Researcher: The target is a glycerophosphoryl diester phosphodiesterase from Burkholderiales: MVARHAARLWHGAAVPPLLSSFDIAALEGAMQSQPELPRGLLLEELWSGWLETALRLGCVAVICDYALWNPSSVTQAKNAGLRTLSYTVNDELQAQRLIDLGTHGIITDRVDLFSPA

The starting nanobody, numbered sequentially, is: DVQLQASGGGSVQAGGSLRLSCVASQNIDDDYAVGWYRQVPGSQRERVALISDGRTHYAGSVEGRFTISRDNAKNSIYLQMNNLKPEDSAVYYCRATDENSYWGQGTQVTVSS

Predicted structure:
Amino acid sequence: MVARHAARLWHGAAVPPLLSSFDIAALEGAMQSQPELPRGLLLEELWSGWLETALRLGCVAVICDYALWNPSSVTQAKNAGLRTLSYTVNDELQAQRLIDLGTHGIITDRVDLFSPA
Amino acid sequence: DVQLQASGGGSVQAGGSLRLSCVASQNIDDDYAVGWYRQVPGSQRERVALISDGRTHYAGSVEGRFTISRDNAKNSIYLQMNNLKPEDSAVYYCRATDENSYWGQGTQVTVSS
């Protein structure tokens, strides 16, 4: 199952919605059937190989639980050309920490299985 | 592939403690993220505790009361649960994750007031 999420960047314009999922097989399917649409890897855990997997899937972003980002993981993702996004940001302290870490932004809570567009 | 066996659940009065254990069928090392989740019937499974990227994370509702640990030599994951509350009653599942996700069968924790 793949959902579409909009991203809000700390600095810059809105980006097109991402096809995002926690499920690797779902992202592989999206890559094969709709390769032109941008994809994001959702992570609730930073297991070994998360970066290599995002790159293999041709993802443009990694979307982590807000608490998982740290200086090392942010740097690795950015050096690989990936946007670093977070969920679920509840308050200004969480947002400021993510900004200070150099992450790019957040995703919104809106989930459409098949966006009308 | 990796099979996880959770144990240590039971009934306890509020304020009590339990220690959950989860044993993997083969080596799980620091390449795996490991965690404990819980589920109350009719609700989504909630992440309770996690060891990921060498760091620990806890749900706010259990922070200060629960401690996750791992012992790679024993292929085991633990959850020490102190000062238990009736709201902690749930089926607890251990999880180990690389590209694939592996779940234990769950162990029931029941906390009575």
């Amino acid at each position: 199952m793949v959902a579409r999420h909009a991203a809000r960047l700390w600095h810059g314009a809105a980006v097109p919605p991402l096809l995002s999922s926690f499920d690797i097989a779902a992202l592989e399917g999206a890559m094969q059937s709709q390769p032109e649409l941008p994809r994001g890897l959702l992570l609730e855990e930073l297991w070994s190989g998360w970066l290599e997997t995002a790159l293999r899937l041709g993802c443009v972003a990694v979307i982590c639980d807000y608490a998982l980002w740290n200086p090392s993981s942010v740097t690795q993702a950015k050096n690989a050309g990936l946007r670093t996004l977070s969920y679920t940001v509840n308050d200004e302290l969480q947002a400021q920490r993510l900004i200070d870490l150099g992450t790019h932004g957040i995703i919104t809570d809106r989930v459409d299985l098949f966006s009308p567009a | 592939d990796v099979q996880l066996q959770a144990s240590g659940g039971g009934s306890v009065q509020a304020g009590g403690s339990l220690r959950l254990s989860c044993v993997a069928s083969q080596n799980i090392d620091d390449d795996y993220a490991v965690g404990w989740y819980r589920q109350v019937p009719g609700s989504q499974r909630e992440r309770v505790a996690l060891i990921s990227d060498g760091r620990t994370h806890y749900a706010g509702s259990v922070e200060g009361r629960f401690t996750i640990s791992r012992d790679n030599a024993k292929n085991s994951i633990y959850l020490q649960m102190n000062n238990l509350k009736p709201e902690d009653s749930a089926v607890y599942y251990c999880r180990a994750t690389d590209e694939n996700s592996y779940w234990g069968q769950g162990t029931q924790v029941t906390v009575s007031s």

Modeller: All structures and binding outcomes here are computed, not measured.

Researcher: In the first step, does the binder's D53->E variant lose affinity?

Modeller: Yes, predicted affinity is lost. In CDR2, D53 touches target L46 and hydrogen-bonds to target N70. Glutamate keeps the charge but may reach too far; no reliable pose emerges.

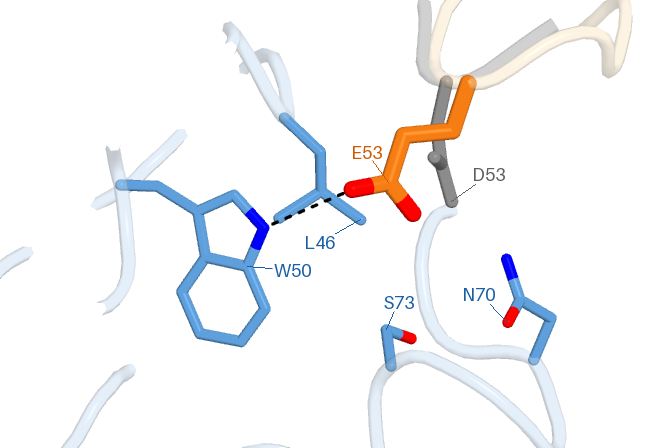
D53->E near target L46 and N70, with the old side chain gray, the new one orange and target residues blue. These views use one predicted model apiece and draw its polar contacts as dashes; the discussion ignores those that don't recur across predictions.

Researcher: Is my colleague right that H57->L binds more poorly than the current lead?

Modeller: Yes, according to the predictions. CDR2's H57 rests against target L68. Leucine seems a natural partner, yet the pose becomes uncertain, so the ring's shape or polarity may matter.

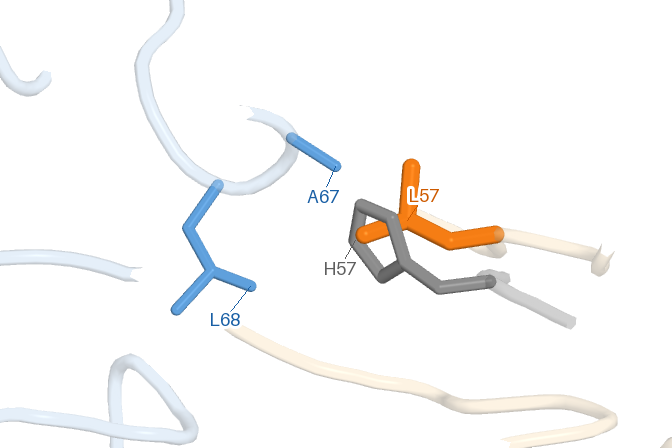
H57->L near target A67 and L68.

Researcher: Does S52->Q/D53->L/D98->E disrupt association?

Modeller: Yes, modelled association suffers. Binder S52 hydrogen-bonds to the backbone of target L46, D53 contacts target L46 and N70, and CDR3's D98 grazes target W47. Glutamine could overshoot serine's bond, but no single mutation can be blamed.

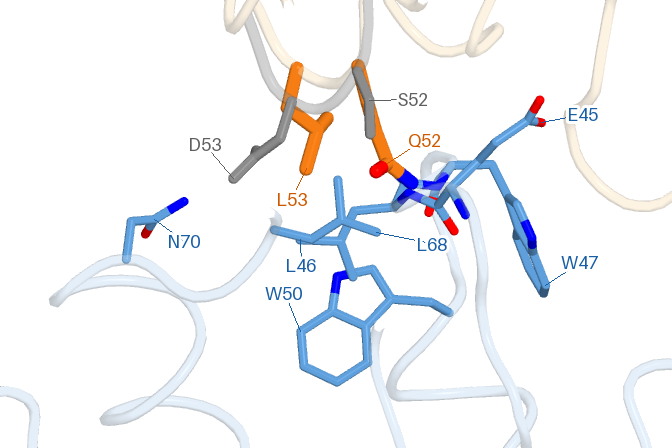
S52->Q/D53->L overlaid on the earlier pose, near target L46, W47 and N70.

Researcher: Tell me if D31->T/A33->T/L50->F compromises binding.

Modeller: Yes, predicted binding is compromised. In CDR1, D31 pairs backbones with target S48, and A33 nestles against target E45 and W47. CDR2's L50 also meets that E45. Extra bulk at 33 or 50 might crowd this target loop, though no dependable pose shows it.

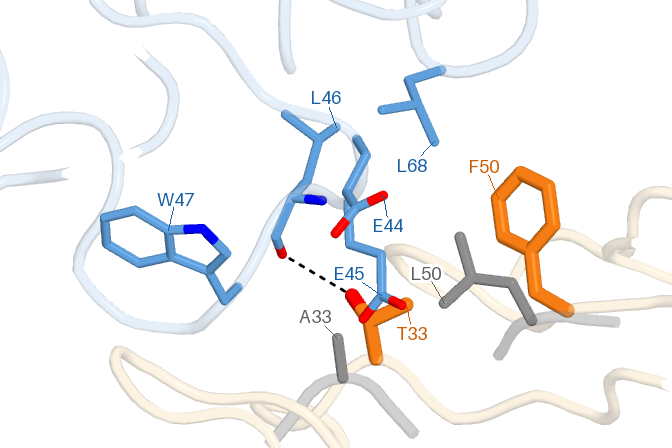
A33->T/L50->F near target E44, E45 and W47.

Researcher: Is D98->G predicted to bind more strongly?

Modeller: No, it appears to bind more weakly. Binder D98 only brushes target W47, so contacts don't explain the drop. Glycine may loosen CDR3 in this particular sequence.

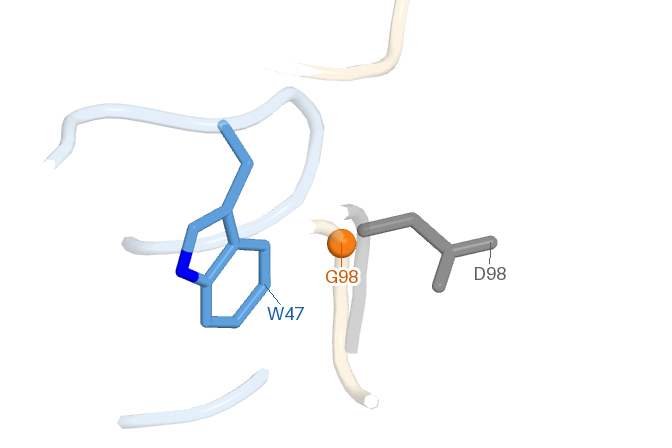
D98->G near target W47.

Researcher: What verdict would you give A33->G/S52->R/D98->E?

Modeller: Unfavourable; computed binding goes down, with no clear pose. Glycine removes the methyl facing target E45 and W47, and arginine replaces the small hydroxyl bonded to target L46's backbone. Either could hurt, as could the mutation at 98.

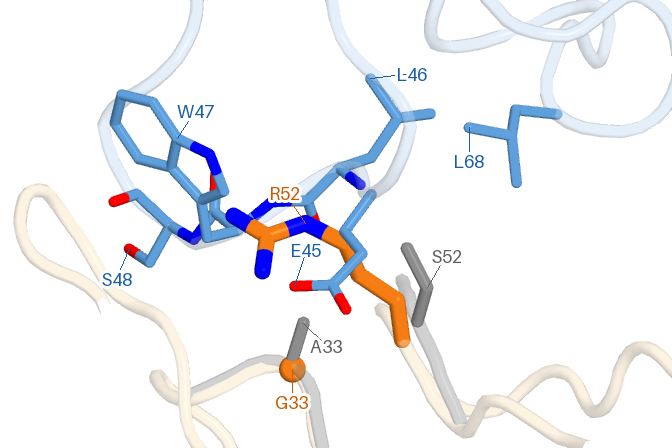
S52->R/A33->G overlaid on the earlier pose, near target E45, L46 and W47.

Researcher: Does T97->R lose affinity?

Modeller: No, it gains predicted affinity and becomes the current lead. CDR3's T97 hydrogen-bonds to target E45 and touches W47. Arginine lies against both and forms a salt bridge with E45, which plausibly explains the gain.

Elsewhere, binder Y37 loses its hydrogen bond to target E44. Binder E99 trades target W47 for I24 and comes near the like-charged target E28.

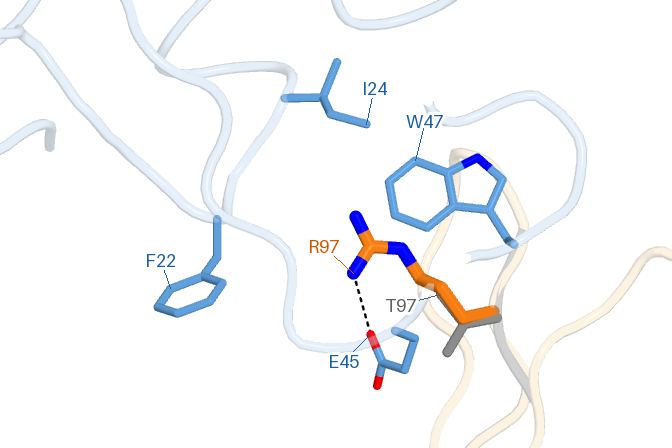
T97->R near target F22, E45 and W47.

Researcher: My colleague thinks D31->E binds more poorly than the current lead. Your opinion?

Modeller: No, predicted binding is comparable, and the lead stands. Both residues touch target S48 and make the same backbone-to-backbone hydrogen bond, which presumably cares little about side-chain length.

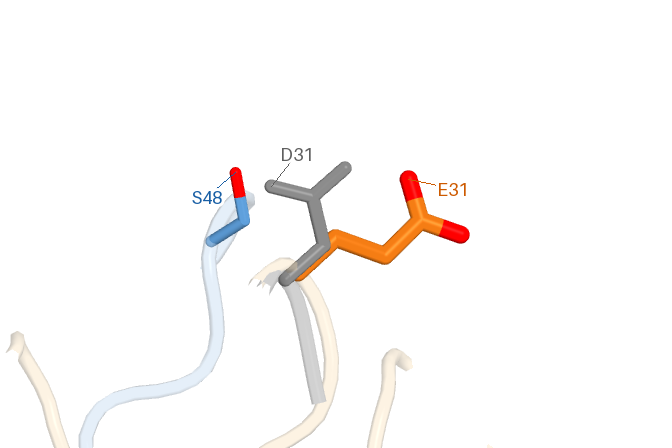
D31->E near target S48.

Researcher: Does D53->S disrupt association?

Modeller: Yes, severely, in the prediction. In the current lead, binder D53 leans on target L46. Serine may be too small to maintain that contact, and no convincing pose remains.

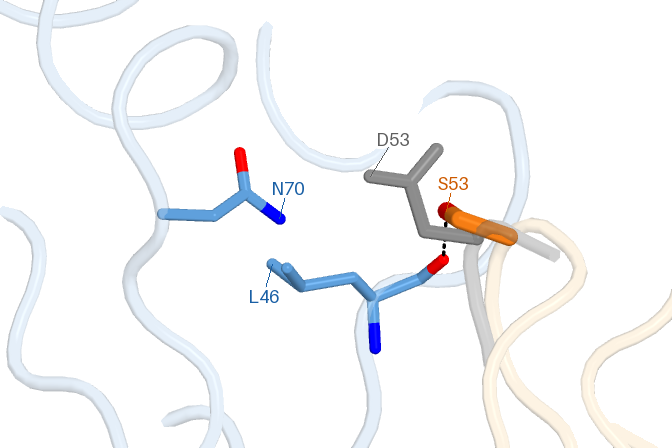
D53->S near target L46 and N70.

Researcher: Tell me whether R55->Y/R95->A/D98->I compromises binding.

Modeller: Yes, modelled binding is badly compromised. CDR2's R55 touches target N70, D98 skims target W47, and CDR3's R95 forms salt bridges with target E44 and E45. Losing that positive charge is a plausible cause, but this step doesn't isolate it.

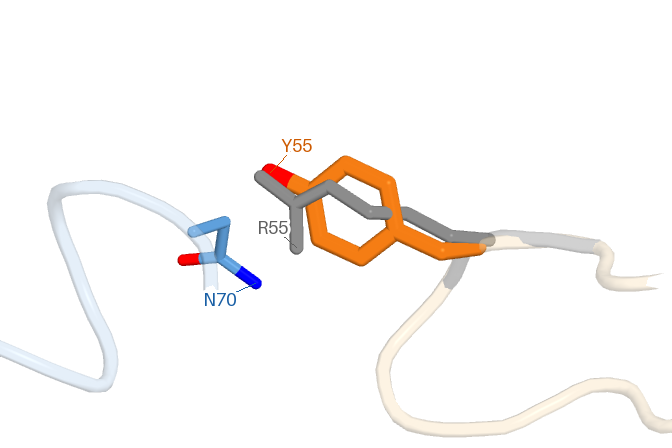
R55->Y overlaid on the earlier pose, near target N70.

Researcher: Is D98->P predicted to bind more strongly?

Modeller: No, it appears far weaker. There is little contact with target W47 to lose, but proline restricts the backbone and might misplace its binder neighbours, R97 and E99.

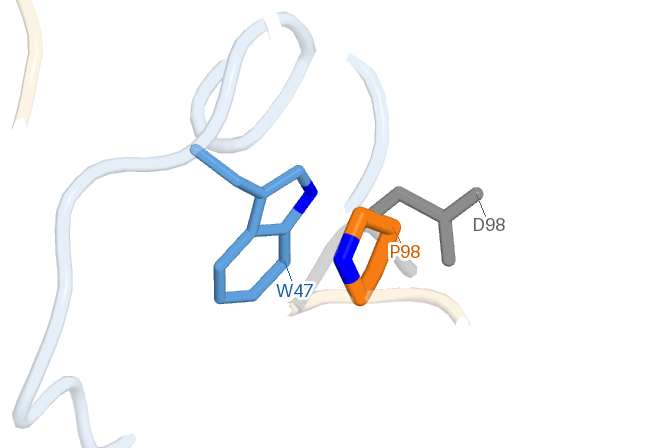
D98->P overlaid on the earlier pose, near target W47.

Researcher: What is your verdict on E99->M?

Modeller: Very unfavourable; predicted binding falls sharply. Binder E99 touches target I24 and T53, hydrogen-bonds to T53 and forms a salt bridge with target R56. Methionine would relieve repulsion from target E28, but giving up those polar bonds probably costs more.

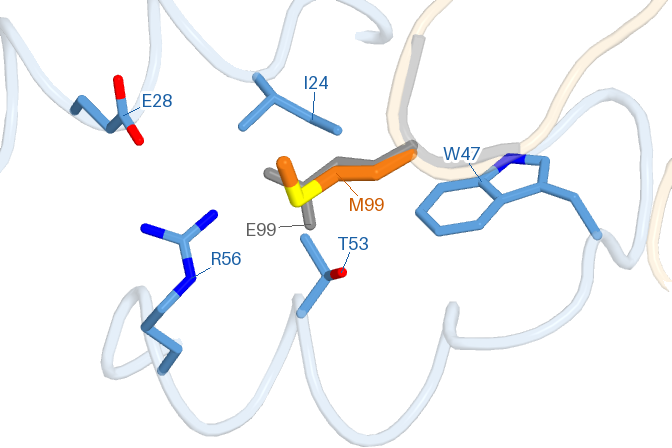
E99->M near target E28, T53 and R56.

Researcher: Does D31->N/L50->G/E99->D lose affinity?

Modeller: Yes, a large loss is predicted. Asparagine could keep the backbone bond to target S48, but glycine removes the side chain against target E45, and aspartate may fall short of target R56. With the mutations combined and the pose uncertain, these remain guesses.

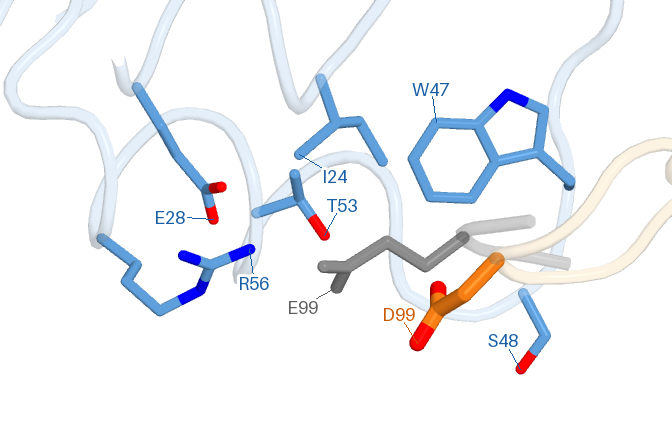
E99->D near target T53 and R56.

Researcher: Is it true, as my colleague thinks, that A33->S/D53->F/R97->G binds more poorly?

Modeller: Yes, far more poorly in the model. Glycine strips away R97's contacts with target E45 and W47, serine adds polarity beside the same pair, and phenylalanine brings bulk to target L46. Their effects can't be separated.

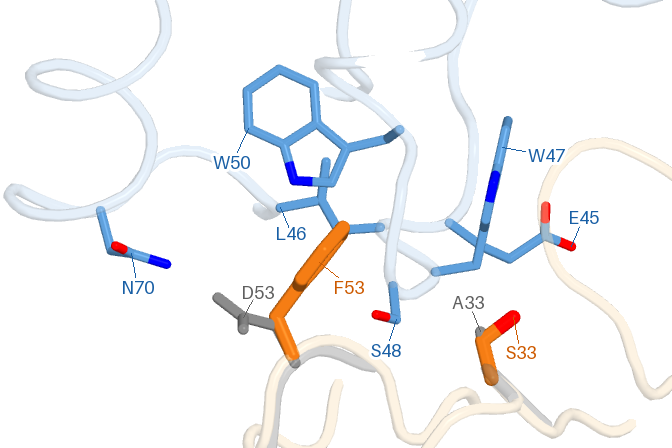
D53->F/A33->S overlaid on the earlier pose, near target E45, L46 and W47.

Researcher: Does D53->L/D98->Y/S101->G disrupt association?

Modeller: No, predicted association is promoted, making this the current lead. Where D53 touched only target L46, leucine covers L46, W47 and S48, a reasonable match for a partly hydrophobic surface. Y98 settles against target W47, while binder position 101 makes no lasting contact before or after. Binder R95 loses its bridge to target E44, and E99 is no longer close to target E28.

No mutation earns the credit alone. D53->L also appeared in a weaker variant earlier, so context seems to matter.

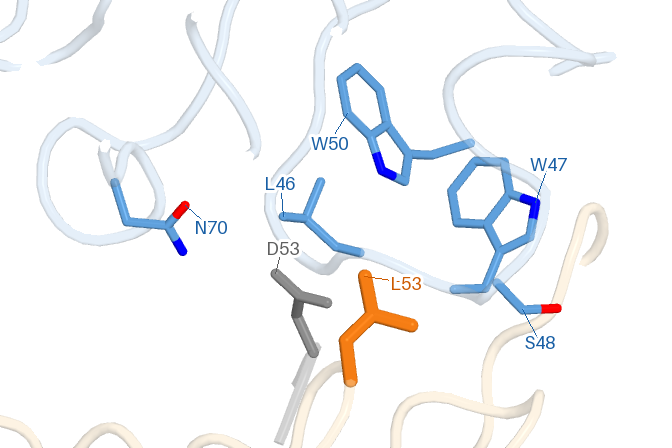
D53->L near target L46, W47 and S48.

Researcher: Tell me if R95->F compromises binding.

Modeller: Yes, predicted binding drops steeply, leaving no trustworthy pose. Binder R95 lies against target E45 and pairs with its charge. Phenylalanine offers bulk without charge; together with the alanine variant, this suggests the salt bridge matters.

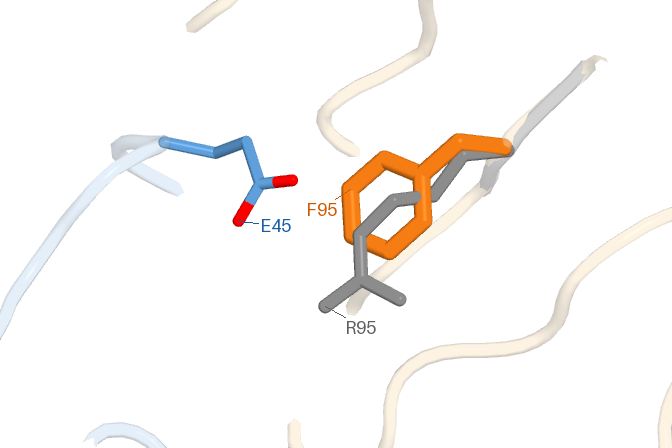
R95->F overlaid on the earlier pose, near target E45.

Researcher: Is Y98->G predicted to bind more strongly?

Modeller: Yes, it appears stronger and becomes the current lead. The contacts don't explain why: glycine gives up most of tyrosine's contact with target W47, binder R97 loses a hydrogen bond to target F22's backbone, and binder E99 lets go of target T53. Glycine here weakened the starting design's predicted binding, so its effect probably depends on the surrounding residues.

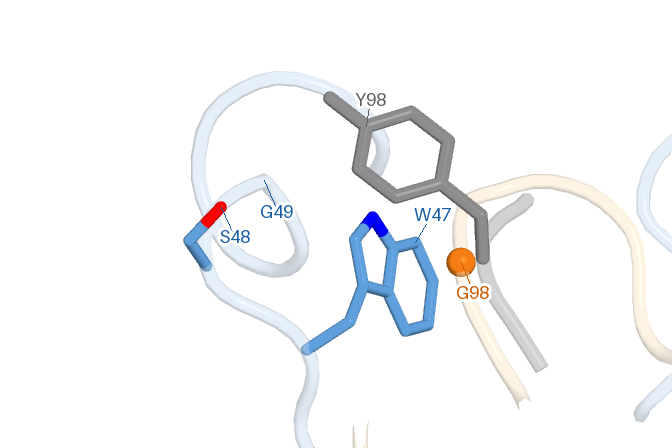
Y98->G near target W47, S48 and G49.

Researcher: Which design is best overall?

Modeller: This one, carrying D53->L/T97->R/D98->G/S101->G. It has a confidently modelled interface and is predicted to bind far better than the start: DVQLQASGGGSVQAGGSLRLSCVASQNIDDDYAVGWYRQVPGSQRERVALISLGRTHYAGSVEGRFTISRDNAKNSIYLQMNNLKPEDSAVYYCRARGENGYWGQGTQVTVSS

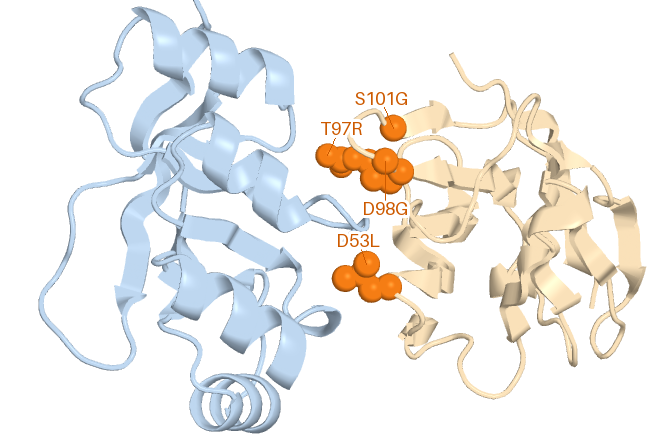
The final complex, with the target pale blue, the binder pale orange and side chains differing from the start as orange spheres.

Researcher: What does this target want from a binder?

Modeller: The predictions favour a close fit around the target loop from E44 to S48. Binder R95 and R97 supply positive charge to target E45, with Y37 and L50 alongside. Framework R47 bonds to target E44's backbone and pairs with D65. Binder E99 provides a long acidic side chain for target R56.

They also favour leucine at binder 53 across target L46 to S48, histidine at 57 against target L68, and retaining the small A33 and S52, although those two only changed in combinations. Binder 31 bonds through its backbone and accepts either acidic residue. Glycine suits 98 in the final context.

The predictions argue against removing the charges at binder 95, 97 or 99, placing proline at 98 or leucine at 57, and using serine or glutamate at 53.